Researcher: The target is a DUF4189 domain-containing protein from Pseudomonadota.

Target sequence: MFRFLFLFYIFISISYGSDQKGNTFIQQLLEWNIDYKKLDKFKSGAGCMPKNKSKYEALGLSYNLADINYAKKIALQGCEQMKKKNKILNECNCEIIFINNHFVTKE

Starting minibinder sequence: ERKKLIKKAKKIVEEAFEKYKKVEKVEEEYDIDGFEVEVEKDGDNLEVEAYRNGKLLLMEYKNNDNTPRVAFAMIKQ

The structures and effects discussed here come from a structural model, so they are plausible but untested predictions.

The first variant combines binder substitutions E47K and K55L. E47 forms a salt bridge with target K85, and K55 rests against target N86. Is predicted binding preserved, improved or reduced?

Modeller: Greatly reduced, with no reliable placement on the target. Lysine at 47 could repel target K85, but either substitution may be responsible.

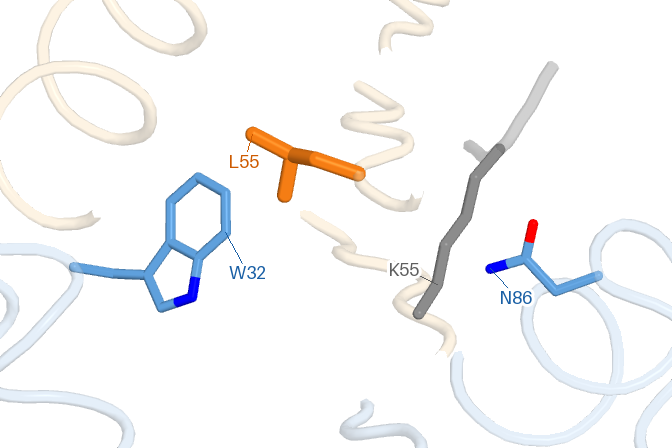
Binder K55L near target W32 and N86, with the old side chain gray, the new one orange and target residues blue. These views use one predicted model apiece and draw its polar contacts as dashes; the description keeps to bonds found in a majority of the models.

Researcher: Next come E47Y and E49Q. Both glutamates form salt bridges with target K85. Does the variant weaken or strengthen the modelled association?

Modeller: Neither. Y47 hydrogen-bonds to target Q81, and Q49 still lies against target K85. The salt bridges appear replaceable, but we keep the starting design as the parent.

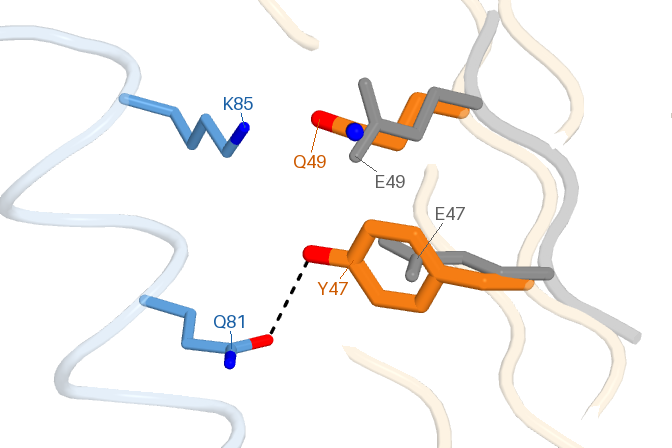
Binder E47Y and E49Q with target Q81 and K85.

Researcher: A9, in the binder's first helix, touches target W32. Does A9I, together with K55S beside target N86, cost us anything?

Modeller: Yes, predicted binding falls, and the binder's position becomes uncertain. Isoleucine might crowd the tryptophan, though losing the lysine could also explain it.

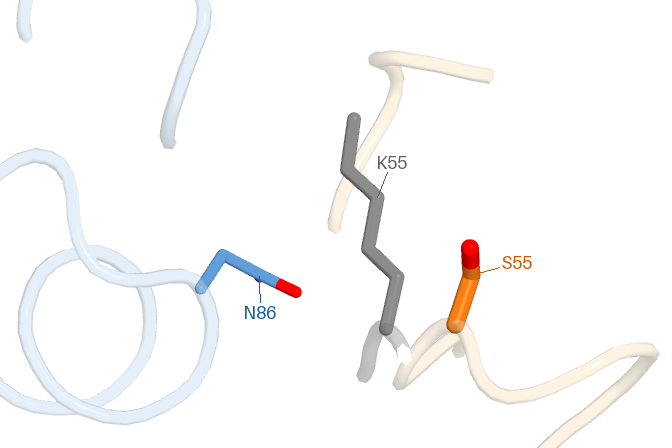
Binder K55S near target N86.

Researcher: A71, on binder strand 5, sits against target G78 and M82. Should A71N be avoided?

Modeller: Not necessarily; it's predicted to be neutral. Asparagine meets the same residues, perhaps because the target's glycine leaves room for a slightly larger group. The parent stays.

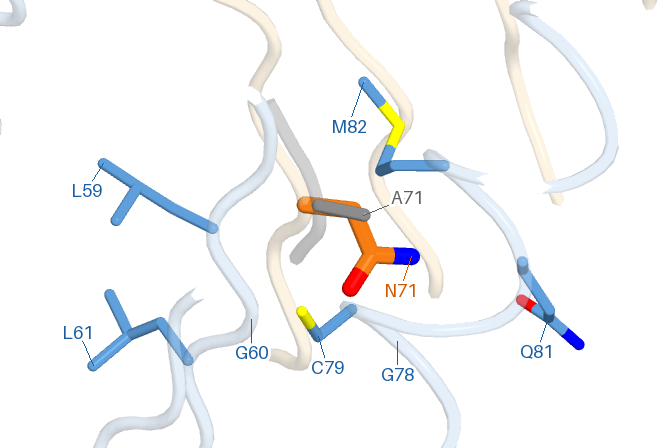
Binder A71N with target G78, M82 and their neighbours.

Researcher: On binder strand 4, L56 contacts target M82 and K85 and makes a backbone hydrogen bond to target N86, while M59 touches target Q81. Indicate whether L56E with M59F raises, lowers or preserves binding.

Modeller: It lowers predicted binding sharply, leaving no convincing complex. A charge against the target's methionine could be costly, as could the rigid ring at 59.

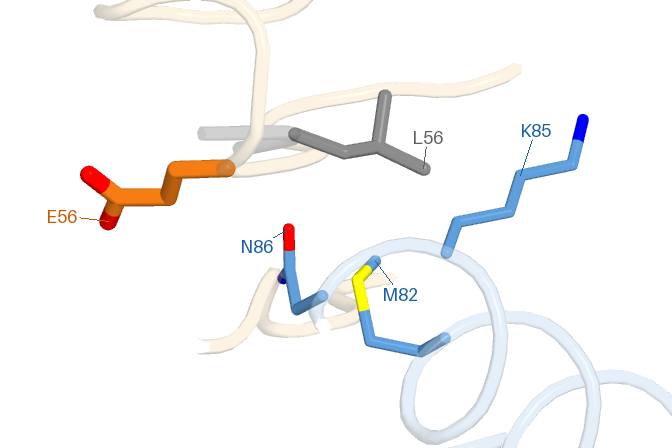
Binder L56E near target M82, K85 and N86.

Researcher: Binder F72 nestles among target L29, W32, I34 and L59, and pairs its backbone with that L59. Is binding preserved, improved or reduced following F72L?

Modeller: Preserved, in the prediction. Leucine retains only packing against target L59, so the contacts don't explain the tolerance. We keep phenylalanine.

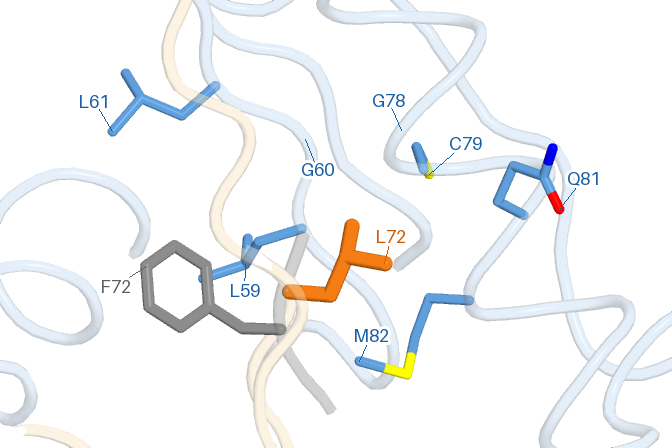
Binder F72L with target L59, L61 and M82.

Researcher: Take F72M in that same hydrophobic patch, plus L56A beside target M82, K85 and N86. Does this weaken or strengthen the association?

Modeller: It's predicted to do neither, so the parent stands. A56 keeps the leucine's partners, including the backbone bond, which needs no long side chain. M72 now packs and pairs with target L61, suggesting that the strand can shift.

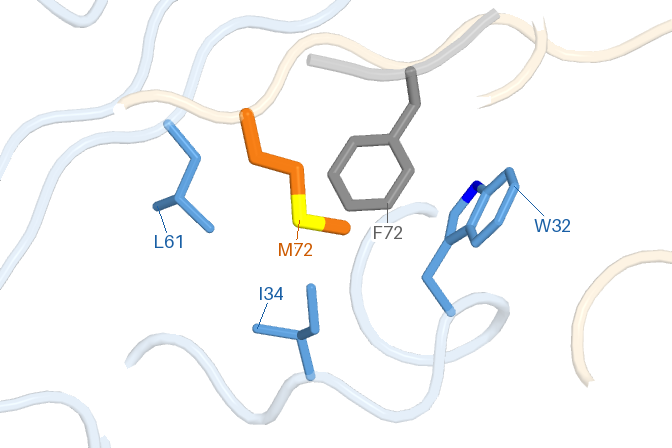
Binder F72M with target W32, I34 and L61.

Researcher: Binder I6 touches target E31 and W32, and binder L58 also meets that tryptophan. Do I6M and L58A cost us anything?

Modeller: Yes, a great deal of predicted binding, and no dependable arrangement emerges. Shortening L58 may uncover the target's tryptophan, although I6M could contribute.

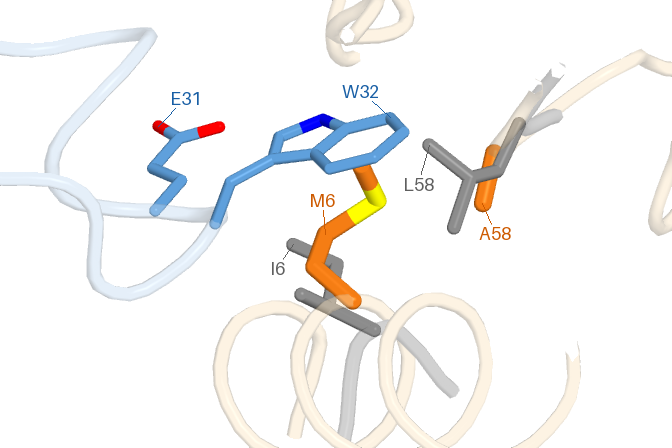
Binder I6M and L58A near target E31 and W32.

Researcher: K76, in the binder's tail, lies near the like charge of target K53. Should K76I be avoided?

Modeller: Not necessarily; computed binding hardly moves. Isoleucine just grazes target W32, and the repulsion it removes was probably minor. We don't carry it forward.

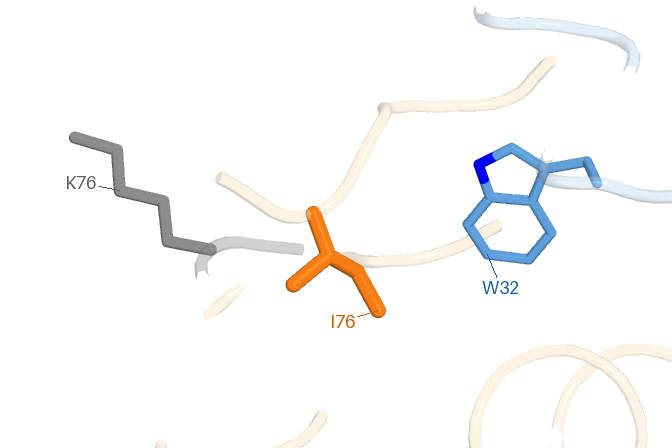
Binder K76I near target W32.

Researcher: Now K55M alone, replacing the binder lysine against target N86. Does it raise, lower or preserve binding?

Modeller: It lowers predicted binding, and the placement is unreliable. Methionine is similarly long but uncharged. Since the leucine and serine variants also suffer, the charged tip may matter, though the contact alone doesn't show why.

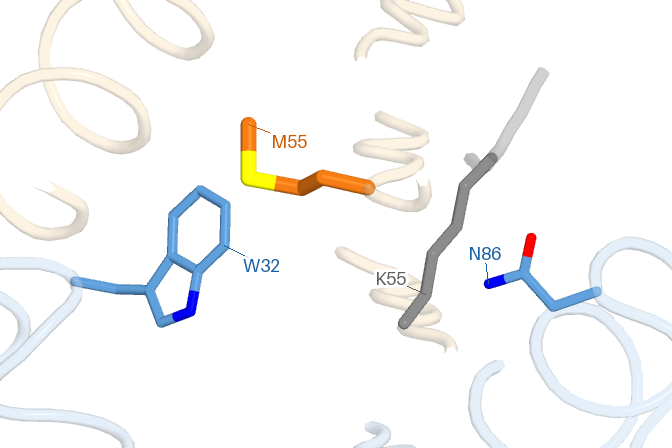
Binder K55M near target W32 and N86.

Researcher: Binder L57 only brushes target W32 and M82, while binder R69 lies on target I74. Is binding preserved, improved or reduced with L57H and R69W?

Modeller: Heavily reduced in the model, which finds no trustworthy fit. Histidine could disturb the binder's own packing, or tryptophan could be too bulky. This pair can't separate those possibilities.

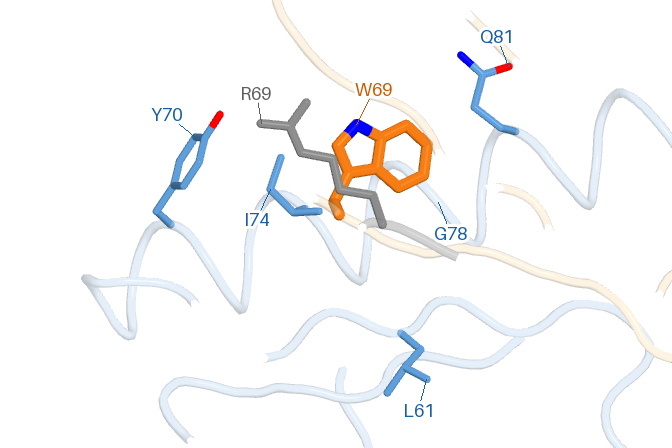
Binder R69W near target L61, Y70, I74, G78 and Q81.

Researcher: Does I6V, beside target E31 and W32, combined with R69E, beside target I74, weaken or strengthen the association?

Modeller: It's predicted to weaken it. V6 keeps only target W32, and E69 leaves target I74 and scarcely reaches target L61. Binder K10 also loses its packing and hydrogen bond with target W32. Both shorter side chains may cover less surface.

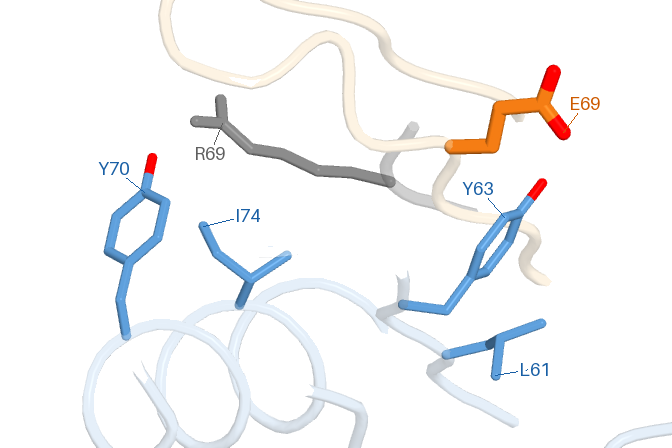
Binder R69E with target L61, Y63, Y70 and I74.

Researcher: Binder V70 packs against target L61 and pairs with its backbone. Binder M74, just past that strand, touches target K55 and E57. Do V70I and M74F cost us anything?

Modeller: No, they gain predicted binding, and this variant becomes the parent. I70 keeps the backbone pairing, while F74 lightly touches target Q28, Y56 and E57. Isoleucine suits a strand, but these contacts don't explain the gain or assign it to either substitution.

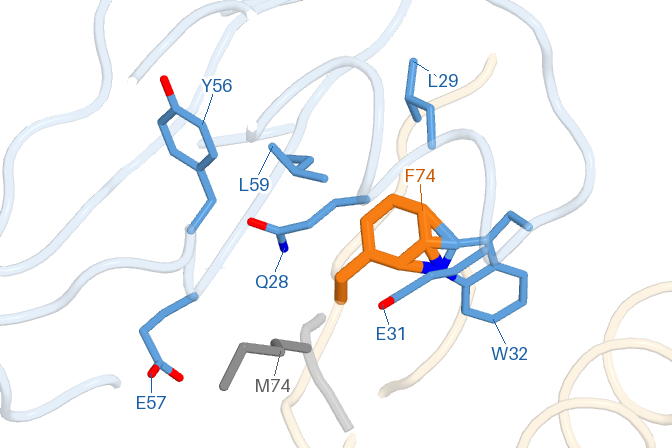
Binder M74F with target Q28, W32, Y56 and E57.

Researcher: Binder I6 contacts target E31 and W32, and binder A73 contacts target M82. Should I6F with A73Q be avoided?

Modeller: The prediction says yes: binding drops steeply, with no well-defined complex. Both substitutions add bulk, so crowding at either site is plausible.

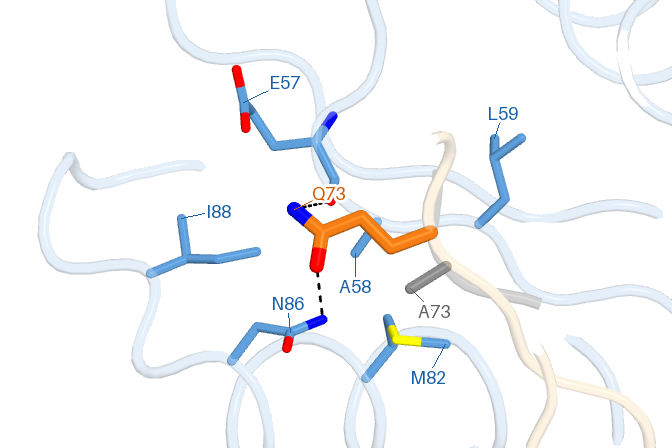
Binder A73Q near target L59, M82 and N86.

Researcher: In this parent, E47 barely reaches target K85, and F74 skims target Q28, Y56 and E57. Indicate whether E47Y with F74V raises, lowers or preserves binding.

Modeller: It lowers predicted binding. Y47 finds no lasting partner, while V74 packs against target Y56 and E57. Y47 is tolerated in the earlier pairing, which casts suspicion on losing the ring at 74 without proving it.

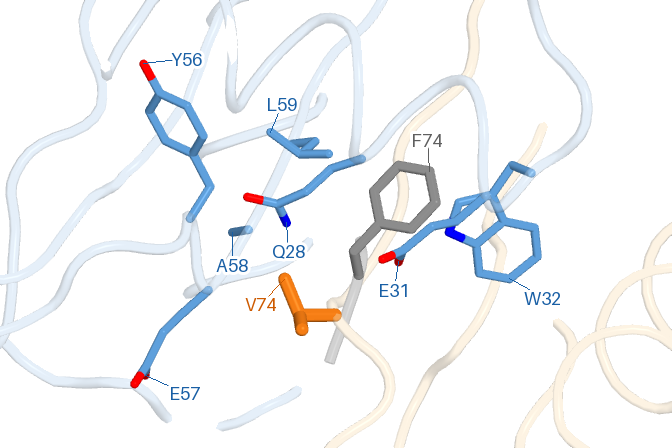
Binder F74V with target Q28, Y56 and E57.

Researcher: Next are I6Q, against target E31 and W32, and P68Q, where the binder's proline touches target Y63. Is binding preserved, improved or reduced?

Modeller: Improved in the prediction, making this the new parent. Q6 keeps the isoleucine's partners, and Q68 lightly contacts the target around Y63 and Y70. Binder N66 gains a hydrogen bond to target N64, binder T67 moves from target L65 to Y63, and binder K10 from target W32 to I34. Removing proline may relax the strand, but neither substitution is tested alone.

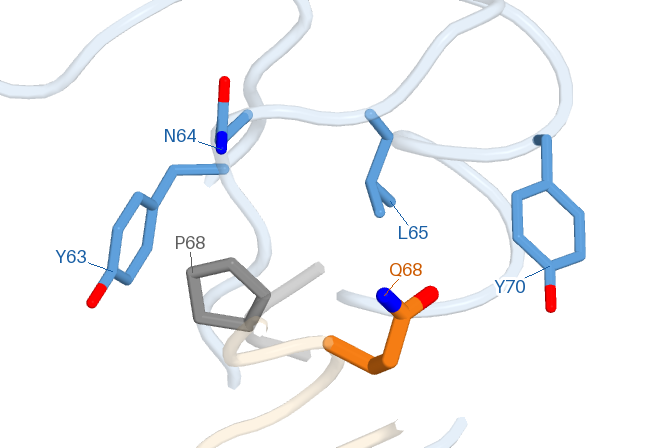
Binder P68Q with target Y63, N64, L65 and Y70.

Researcher: Binder R69 now lies along target I74 and G78 and hydrogen-bonds to target Q81. Does R69I weaken or strengthen the association?

Modeller: It weakens the modelled association. Isoleucine gives up those contacts and only grazes target L61. Binder Q6 also loses target E31, and binder N66 its hydrogen bond. A short, branched side chain probably can't reach along the target helix.

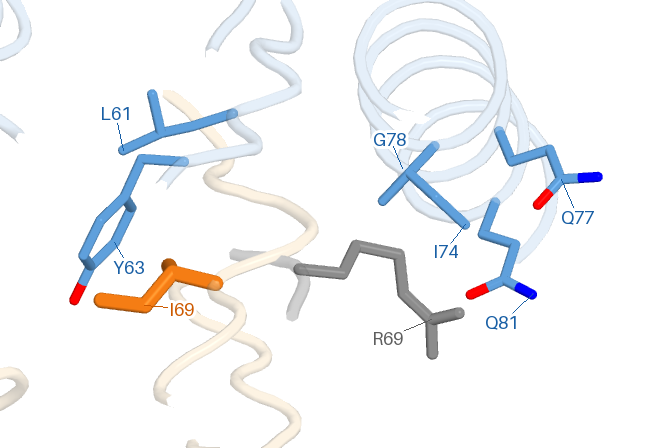
Binder R69I with target L61, I74, G78 and Q81.

Researcher: Binder K10 touches target I34, and binder L58 touches target W32. Do K10N and L58F cost us anything?

Modeller: Yes, the predicted loss is large. F58 still meets target W32, but N10 barely touches it. Binder N66, F72 and F74 also lose contacts, suggesting that one or both substitutions unsettle the wider interface.

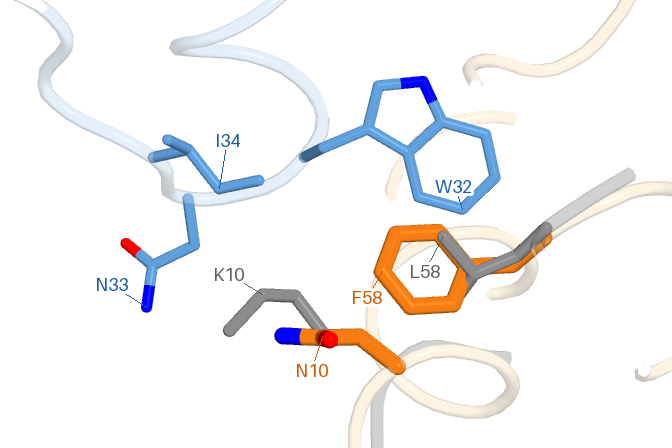
Binder K10N and L58F with target W32, N33 and I34.

Researcher: Should R69Y be avoided, given the binder arginine's packing on target I74 and G78 and its hydrogen bond to target Q81?

Modeller: No, it greatly boosts predicted binding, and we keep it. Y69 lies against target I74, Q77 and G78. Binder K10 returns to target W32 and hydrogen-bonds to its backbone, though binder N66 loses its bond and binder I70 its packing on target L61. The flat ring probably fits over the space left by the glycine. Glutamate and isoleucine lack that reach, while the tryptophan variant, which also carries L57H, doesn't show that any ring will do.

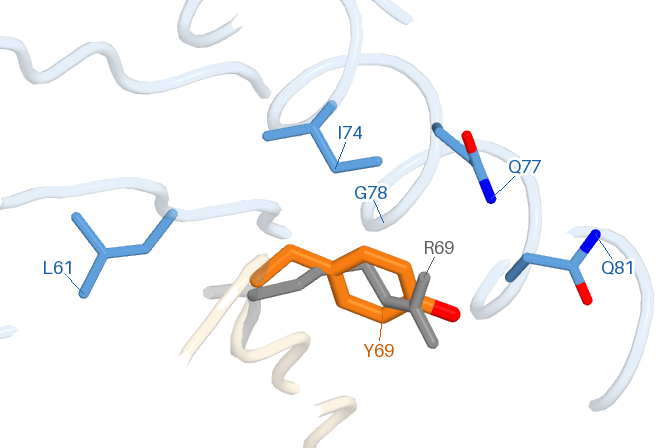
Binder R69Y with target L61, I74, Q77, G78 and Q81.

Researcher: Which design comes out best overall?

Modeller: That one, carrying I6Q, P68Q, R69Y, V70I and M74F. It has a confidently modelled interface and is predicted to bind far better than the starting design.

Final sequence: ERKKLQKKAKKIVEEAFEKYKKVEKVEEEYDIDGFEVEVEKDGDNLEVEAYRNGKLLLMEYKNNDNTQYIAFAFIKQ

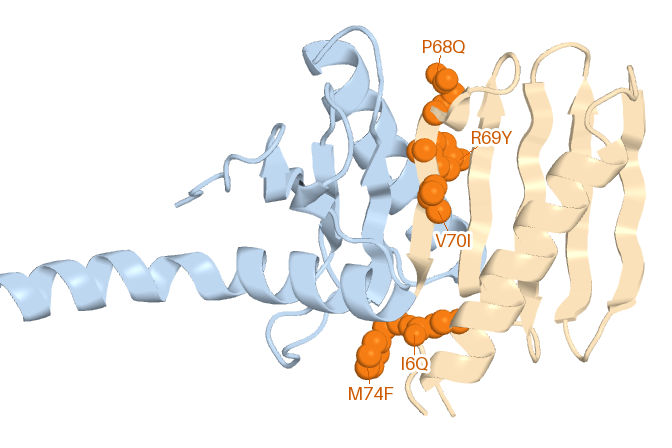
The final complex, with the target pale blue, the binder pale orange and side chains that differ from the start shown as orange spheres.

Researcher: What does this target want from a binder?

Modeller: The predictions favor backbone pairing along the target's strand, with binder I70, F72 and F74 bonding to target L61, L59 and E57. Position 72 accepts phenylalanine, leucine or methionine, while the favored design has a ring at 74 and glutamine at 68 bonding to target Y70.

Target W32 is surrounded by binder Q6, A9, K10, L58, F72 and I75, a mix of hydrophobic groups and the carbon stems of polar ones. Along the target's I74 to M82 helix, the clearest single gain is tyrosine at binder 69. Beside it, the small A71 and A73 join binder L56 against target M82, with asparagine tolerated at 71 and alanine at 56. The salt bridges to target K85 seem optional.

The predictions argue against isoleucine at binder 69 and against replacing binder K55, even though that lysine makes no notable contact in the final complex. With less certainty, because the substitutions come in pairs, they also disfavor extra bulk at binder 9 or 73, resizing 58, shortening 10, lysine at 47 and glutamate at 56 or 69.